Interviewer: The target is a DUF3168 domain-containing protein from Symbiobacterium: MEIAVRAHLINDPAVQALVDTRIYPDVLPQGVVYPAIRYHRIDTPRVYTKGGYAGLSRPRLQIDCYATTYVAVRNLAAAVRAAMERYPGPAVCENEQDGYEETPDPPVYVRTLEFRIWHRE

The starting minibinder is: MDPVEEIYVKLEKYEDSDNLLEDARKVVEEVLGGKVSREELKQTISDLFMLIIEMLPKGEKVNEKLVKQLMKYMSDNNRRILERVLKKHGVKV

This is the structural model for those sequences.
């Protein structure tokens, strides 16, 4: 599932214009260029019926947008949200959360989007 | 002017408001030119949070009364971050 989402985001023109190919699983590389995206799968609940496992799961994907200005992180998060609205499978944004990392110079702004995705295995 | 900056400036007139959330909705609707959903208002408050956070390291003066009011409507997460940054930069609210 997360591989398909990465492929979707990296091929989206608006997202690509902002981050090029800087979309990383789990951990940003040291010395990363901003803006950048990190993604992480939080959980993968499975769907069951009376007949057992339905072959369907509902993974929750965390997409973290990073930038060094508030305008840049706002624009990146908006581009990601718009791209995910065009995701070919069902996907619902269930949460948005802000972050601010003070250790880097300049400081880094984070906007996190959490999507519930409907995945057929 | 960035719409979030325009909203901040217009909200300074309401620093002593009894119901800043309702004043903010009206200002946001004026600036954006239409009705604003609850989710759009929450988003705008998050954007105002980030604008304020960016102002402080640049040495720009924040409207302390307005910031104190806005903090009442921020998420717990954003409020904690803003409190930490305000303290770091010597701003008391």
């Amino acid at each position: 599932m997360e591989i398909a989402v990465r492929a979707h985001l990296i091929n989206d023109p608006a997202v690509q214009a902002l981050v090029d190919t800087r979309i990383y699983p789990d951990v940003l590389p040291q010395g990363v260029v901003y803006p950048a995206i990190r993604y992480h799968r939080i959980d993968t609940p499975r769907v069951y019926t009376k007949g057992g496992y339905a072959g369907l799961s509902r993974p929750r994907l965390q997409i973290d947008c990073y930038a060094t200005t508030y305008v840049a992180v706002r624009n990146l998060a908006a581009a990601v949200r718009a791209a995910m609205e065009r995701y070919p499978g069902p996907a619902v944004c269930e949460n948005e959360q802000d972050g601010y990392e003070e250790t880097p110079d300049p400081p880094v702004y984070v906007r996190t989007l959490e999507f519930r995705i409907w995945h057929r295995e | 002017m960035d719409p979030v900056e325009e909203i901040y400036v217009k909200l300074e007139k309401y620093e002593d408001s009894d119901n800043l959330l309702e004043d903010a909705r009206k200002v946001v609707e004026e600036v954006l030119g239409g009705k604003v959903s609850r989710e759009e208002l929450k988003q705008t408050i998050s954007d105002l949070f980030m604008l304020i956070i960016e102002m402080l390291p640049k040495g720009e003066k924040v409207n302390e009364k307005l910031v104190k009011q806005l903090m009442k409507y921020m998420s717990d997460n954003n409020r904690r971050i803003l409190e930490r940054v305000l303290k770091k930069h010597g701003v008391k609210v």

Where do they meet?

Designer: Binder helices 3 and 5 cover target strand residues, including D98, Y100 and Y109, while helix 3 and binder D2 reach the target's helical Y70 and R74. All structures and outcomes here are computed predictions, not laboratory measurements.

Interviewer: What about Q43H+P57R, in helix 3? Q43 hydrogen-bonds to target E96, and P57 grazes Y100.

Designer: The modelled interface improves, making this the baseline. H43 rests against E96. R57 lies against target Y100 and Y109 and hydrogen-bonds to Y109 and the T68 backbone. Arginine's reach probably helps, though neither swap is isolated.

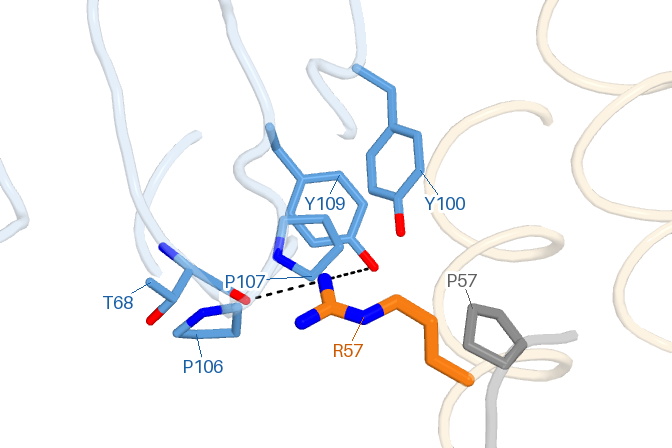
P57R near target T68, Y100 and Y109, with the old side chain gray, the new orange and target residues blue. The close-ups each come from a single predicted structure, whose polar contacts are dashed; only those that persist from model to model count as bonds in the text.

Interviewer: And P3E+E12M+L21E, in helices 1 and 2? None has a steady target contact.

Designer: This mutant is predicted to bind better and becomes the baseline. The new residues make no steady contact either, so any effect is presumably indirect.

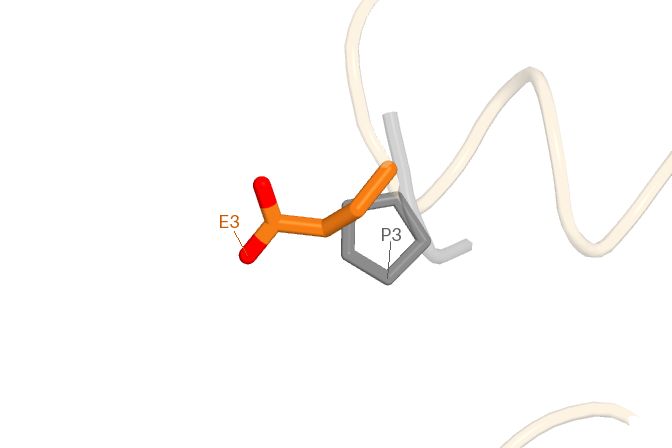
P3E, with no target residue close enough to draw.

Interviewer: D47H+M50S? In helix 3, D47 touches target R74 and salt-bridges R111; M50 contacts Y70, V73, D98 and Y109.

Designer: It is computed to be highly unfavorable. No reliable pose emerges, so the cause is unclear.

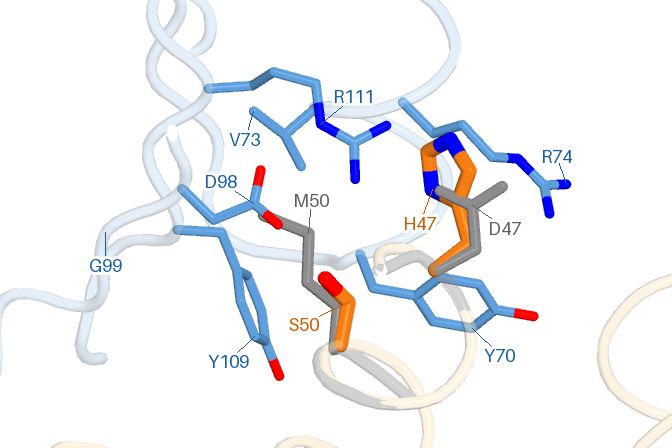
D47H+M50S overlaid on the earlier pose, near target Y70, D98 and R111.

Interviewer: D2Q+V4M? D2, in a loop, hydrogen-bonds to target Y70; V4, in helix 1, touches Y70 and R74.

Designer: The modelled interface deteriorates sharply, leaving the binder's placement uncertain. Losing a negative charge near R74 may contribute.

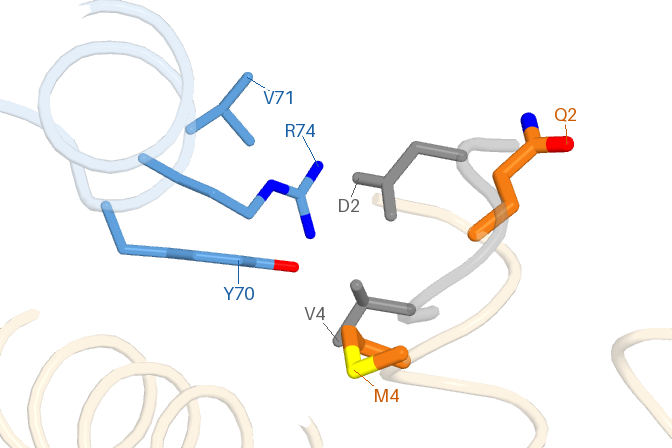
D2Q+V4M near target Y70 and R74.

Interviewer: D47E+F49V+I53A? Besides D47's arginine contacts, this involves F49 against target D98 and I53 against Y100 and Y109.

Designer: Binding is predicted to be far worse, with no dependable pose. Shrinking two hydrophobic side chains plausibly leaves helix 3 poorly packed.

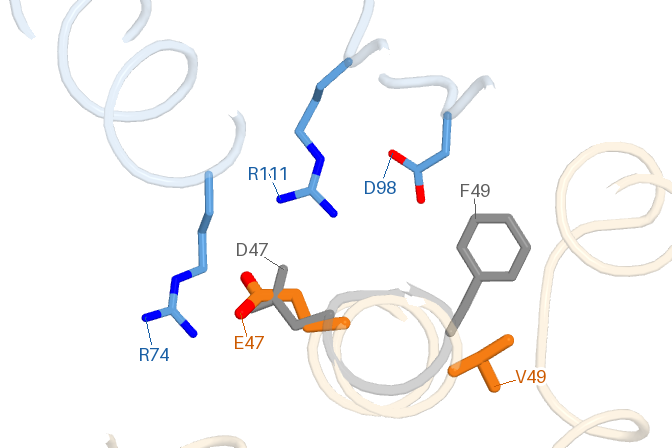
D47E+F49V overlaid on the earlier pose, near target R74, D98 and R111.

Interviewer: D2N+D47L+R57H? The aspartates meet target Y70, R74 and R111; R57 reaches T68, P107 and Y109.

Designer: These swaps are predicted to destabilize the complex greatly, and no pose is convincing. Three polar anchors change together, so none can be singled out.

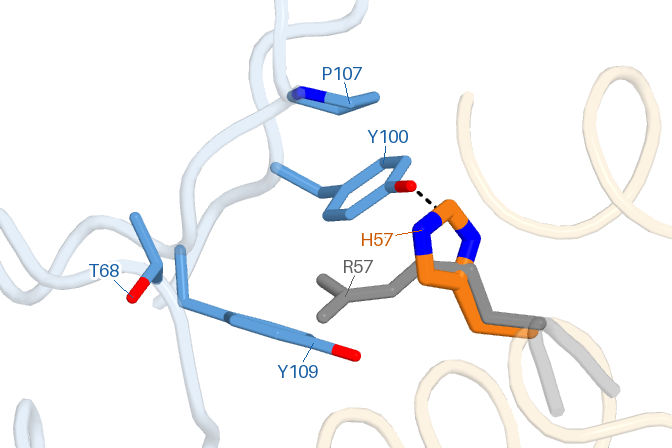
R57H near target T68, P107 and Y109.

Interviewer: S46R+D47E+M50R? S46 brushes target D98 and R111, beside D47's salt bridge and M50's packing.

Designer: The mutant is computed to be very unfavorable, without a credible pose. Two added arginines may crowd the interface and repel target R74 and R111.

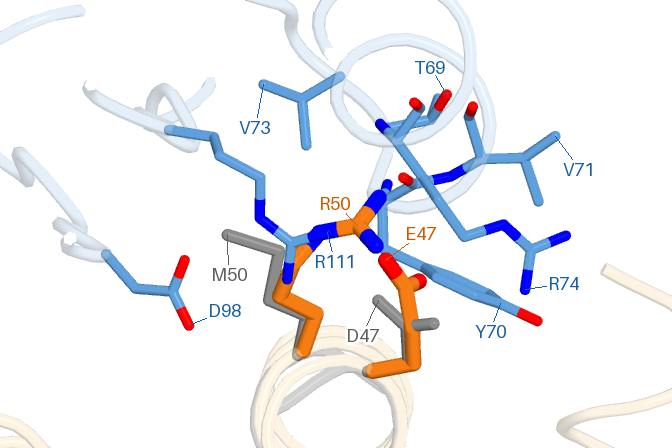
D47E+M50R overlaid on the earlier pose, near target Y70, R74 and R111.

Interviewer: What about reverting with M12E+H43Q? M12 has no steady contact, and H43 skims target R81 and E96.

Designer: Predicted binding is essentially unchanged, so the baseline stays. Q43 regains its hydrogen bond to E96, apparently worth little here.

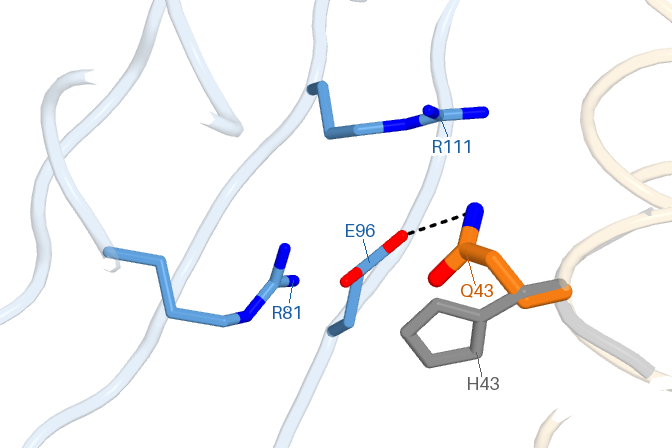
H43Q near target R81, E96 and R111.

Interviewer: E5Y+D47E+E54Q? E5 grazes target Y70 and D47 pairs with R111. E54, in helix 3, touches T69 and hydrogen-bonds to Y109 and the Y70 backbone.

Designer: The modelled interface deteriorates badly. E47 salt-bridges both R74 and R111, but Y5 makes no steady contact, and Q54 loses T69 and the side-chain bond to Y109. An extra salt bridge apparently cannot compensate.

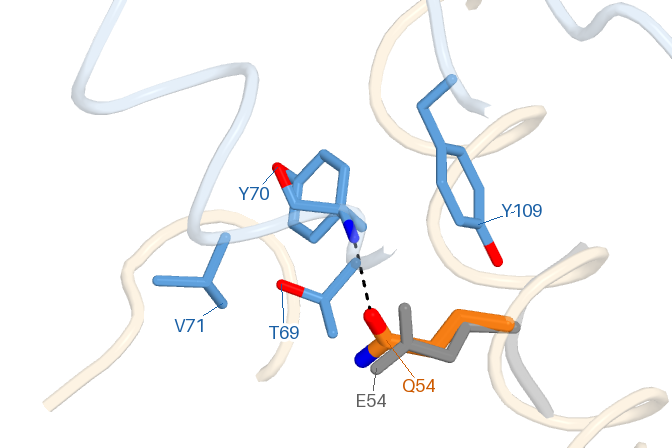
E54Q near target T69, Y70 and Y109.

Interviewer: I81N+K88E, in helix 5? I81 sits against target G99, and K88 salt-bridges E102.

Designer: It is predicted to bind much worse, with the pose unresolved. Asparagine removes hydrophobic packing, and glutamate could repel E102.

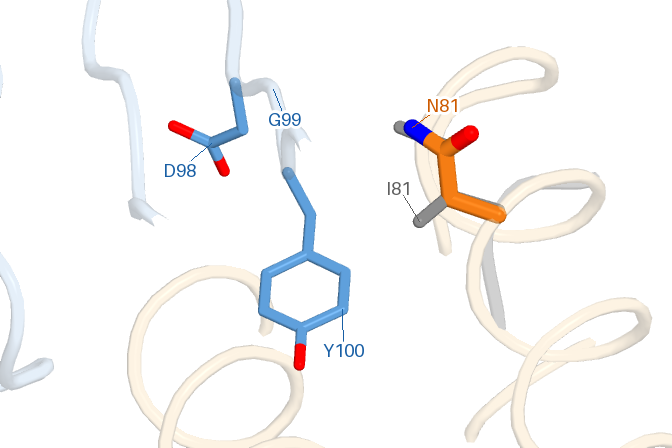
I81N overlaid on the earlier pose, near target D98, G99 and Y100.

Interviewer: E21L+H43Q+D47H? E21 has no steady contact, H43 skims target E96, and D47 meets R74 and R111.

Designer: This combination is predicted to stabilize the complex and becomes the baseline. Q43 hydrogen-bonds to target N95, and H47 to E96, D98 and R111. Histidine both donates and accepts hydrogen bonds, which may suit this mixed-charge patch, though the credit is shared.

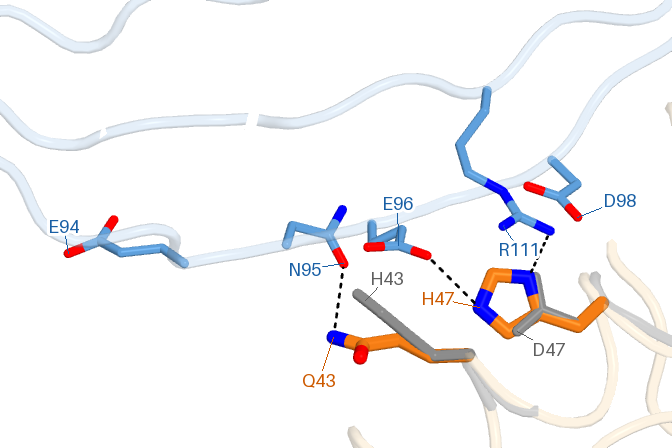
H43Q+D47H near target N95, E96, D98 and R111, with the old binder overlaid on the new pose.

Interviewer: E3P+M50S? E3 has no steady contact; M50 lies against target Y70, V73, D98 and Y109.

Designer: The modelled interface improves, giving a new baseline. S50 hydrogen-bonds to D98 and still touches both tyrosines, while H47 gives up its bonds to D98 and R111. R57 gains bonds to target T68 and Y100. H47 and S50 fared badly together earlier, with different residues at binder positions 3, 21 and 43, so their value seems to depend on context.

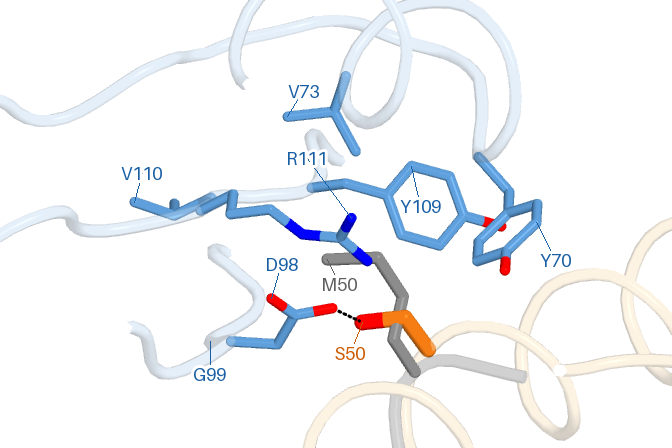
M50S near target Y70, D98 and Y109.

Interviewer: L51F+I53R? L51 rests on target Y70, and I53 on Y100 and Y109.

Designer: That is computed to be strongly unfavorable, yielding no trustworthy pose. Extra bulk and charge may fit poorly against these tyrosines.

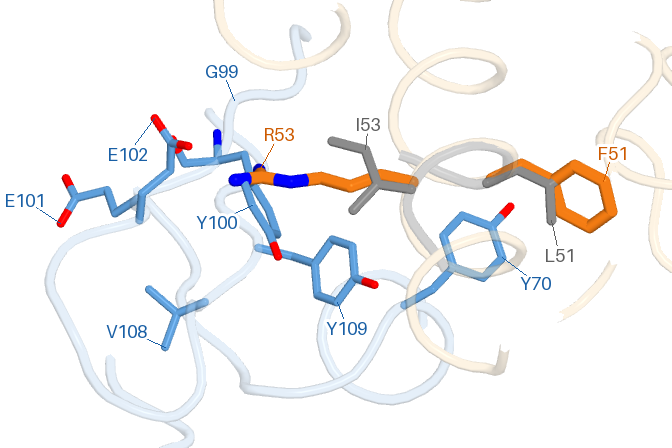
L51F+I53R overlaid on the earlier pose, near target Y70, Y100 and Y109.

Interviewer: L51A+R57P+V85I? L51 touches target Y70, R57 bonds to T68, Y100, P107 and Y109, and V85 grazes Y100 and E102.

Designer: Predicted binding falls steeply, and the pose is uncertain. Proline cannot supply arginine's hydrogen bonds, and alanine probably covers less of Y70.

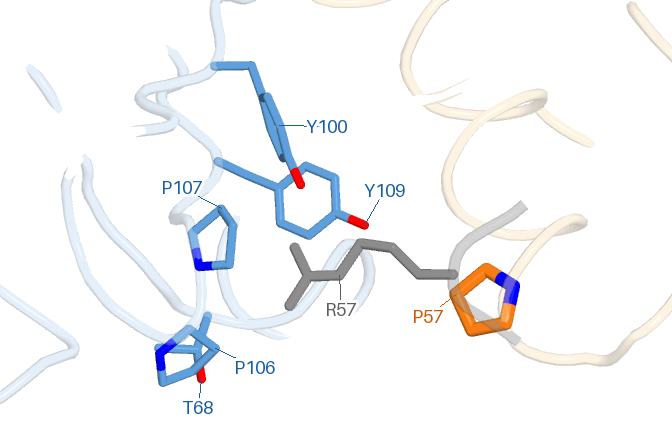
R57P overlaid on the earlier pose, near target T68, Y100, P107 and Y109.

Interviewer: H47E+S50M? H47 hydrogen-bonds to target E96, and S50 to D98.

Designer: The complex is predicted to be much less stable. E47 salt-bridges R111 and M50 regains V73, but both original hydrogen bonds vanish, as does binder S46's bond to the D98 backbone. That polar network may matter more than the added packing.

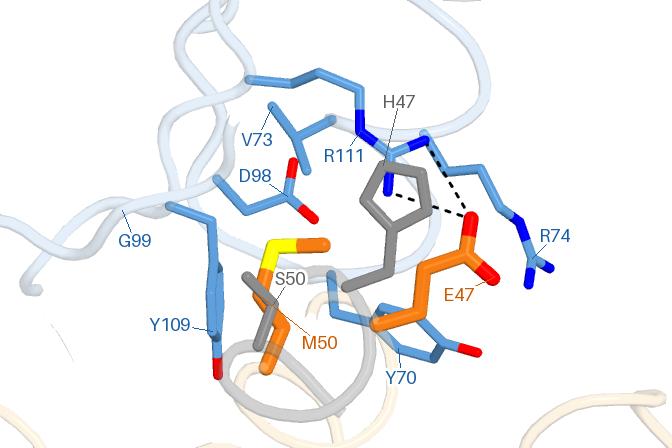
H47E+S50M near target V73, D98 and R111.

Interviewer: L51V+R84L? L51 contacts target Y70, and R84, in helix 5, salt-bridges E102.

Designer: The modelled interface deteriorates severely, with no settled pose. Valine has less reach and leucine cannot pair with E102; either could be responsible.

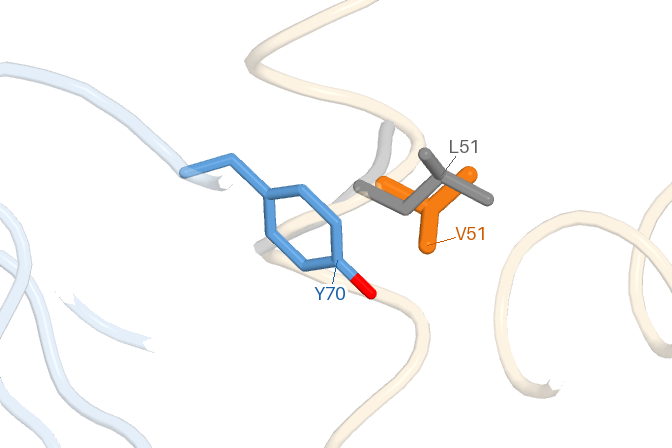
L51V overlaid on the earlier pose, near target Y70.

Interviewer: D2S+K88F? D2 hydrogen-bonds to target Y70 and salt-bridges R74; K88 now has no steady contact.

Designer: This mutant is predicted to bind far worse and lacks a reliable pose. Every mutant removing D2 fares badly, suggesting its charge matters, although each carries other swaps.

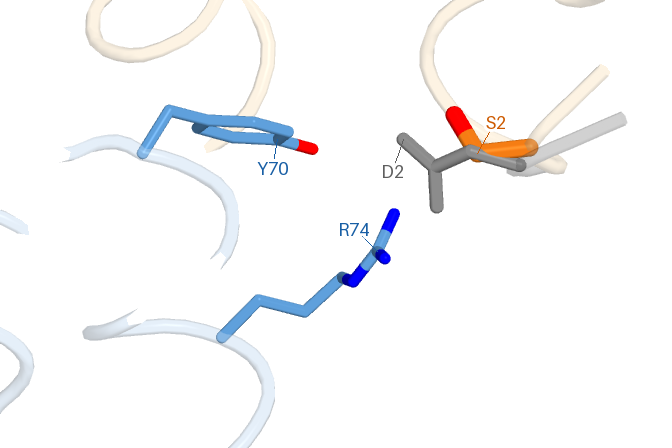
D2S overlaid on the earlier pose, near target Y70 and R74.

Interviewer: R57D+R84A? R57 holds its hydrogen-bond network around target Y109, and R84 pairs with E102.

Designer: The pair is computed to be highly unfavorable, and the binder sits differently. D57 bonds to Y109 and the Y70 backbone, while A84 merely touches Y100 and E102. Shorter side chains probably cannot maintain the arginines' links.

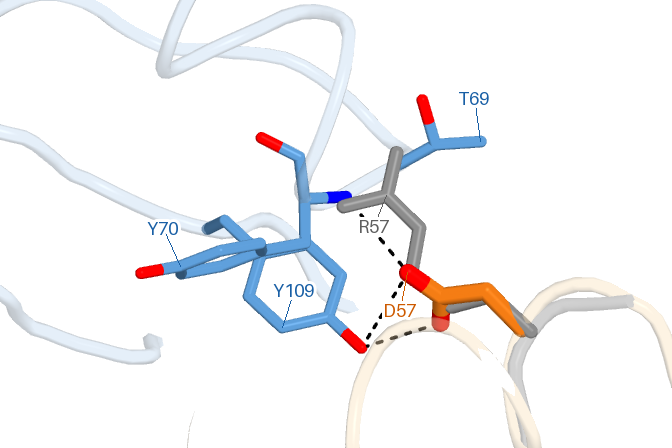
R57D near target T69, Y70 and Y109, with the old binder overlaid on the new pose.

Interviewer: H47D+S50M+E54D? These residues hydrogen-bond to target E96, D98 and Y109, respectively.

Designer: The swaps are predicted to destabilize the complex substantially. D47 salt-bridges R111 but sits near the like-charged D98, M50 lacks serine's hydrogen bond, and D54 still bonds to Y109 but packs less. Repulsion and lost contacts may add up.

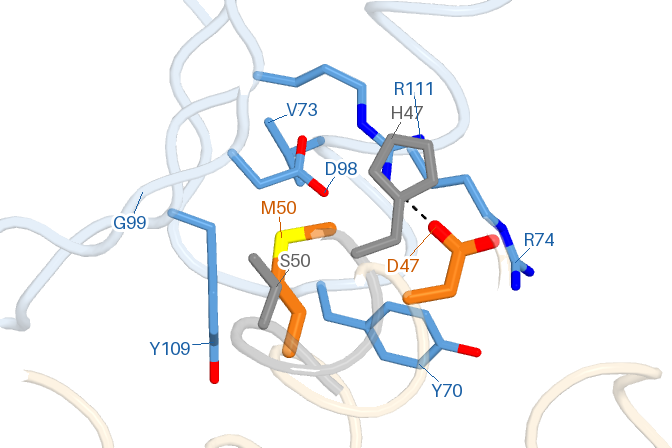
H47D+S50M near target V73, D98 and R111.

Interviewer: Which design is best overall?

Designer: The baseline left by E3P+M50S. It differs from the start by E12M+D47H+M50S+P57R and is predicted to bind far better, with a confidently modelled interface.

Its sequence is: MDPVEEIYVKLMKYEDSDNLLEDARKVVEEVLGGKVSREELKQTISHLFSLIIEMLRKGEKVNEKLVKQLMKYMSDNNRRILERVLKKHGVKV

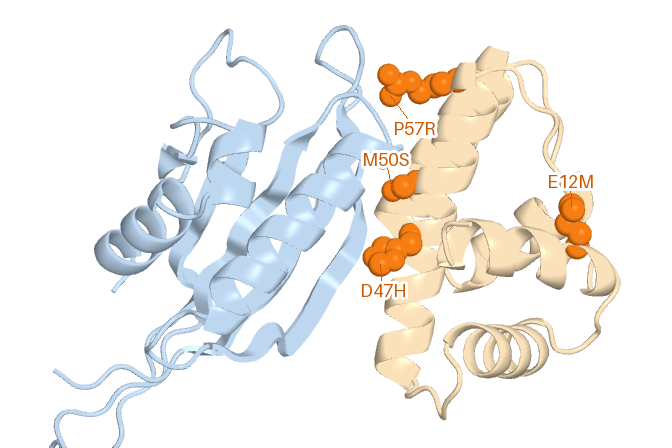
The final complex, with the target pale blue, the binder pale orange and side chains differing from the start as orange spheres.

Interviewer: What does this target want from a binder?

Designer: The predictions favor helix 3 as the main anchor. With Q43 present, they prefer histidine at 47 facing target E96 and R111, and small, polar serine at 50 bonding to D98. They favor aliphatic L51, I53 and I81 against the target's tyrosines, aromatic F49 over G99 and Y100, glutamate at 54 beside Y109, and a long hydrogen-bond donor, R57, reaching the T68 and P107 backbones. At the edges, binder D2 pairs with target R74, and binder R84 with target E102.

They disfavor removing those charges, resizing the hydrophobic residues, adding arginines at 46 and 50, or trading H47 and S50 for an acid and methionine. Because the swaps come in groups, these preferences are firmer for combinations than for single residues.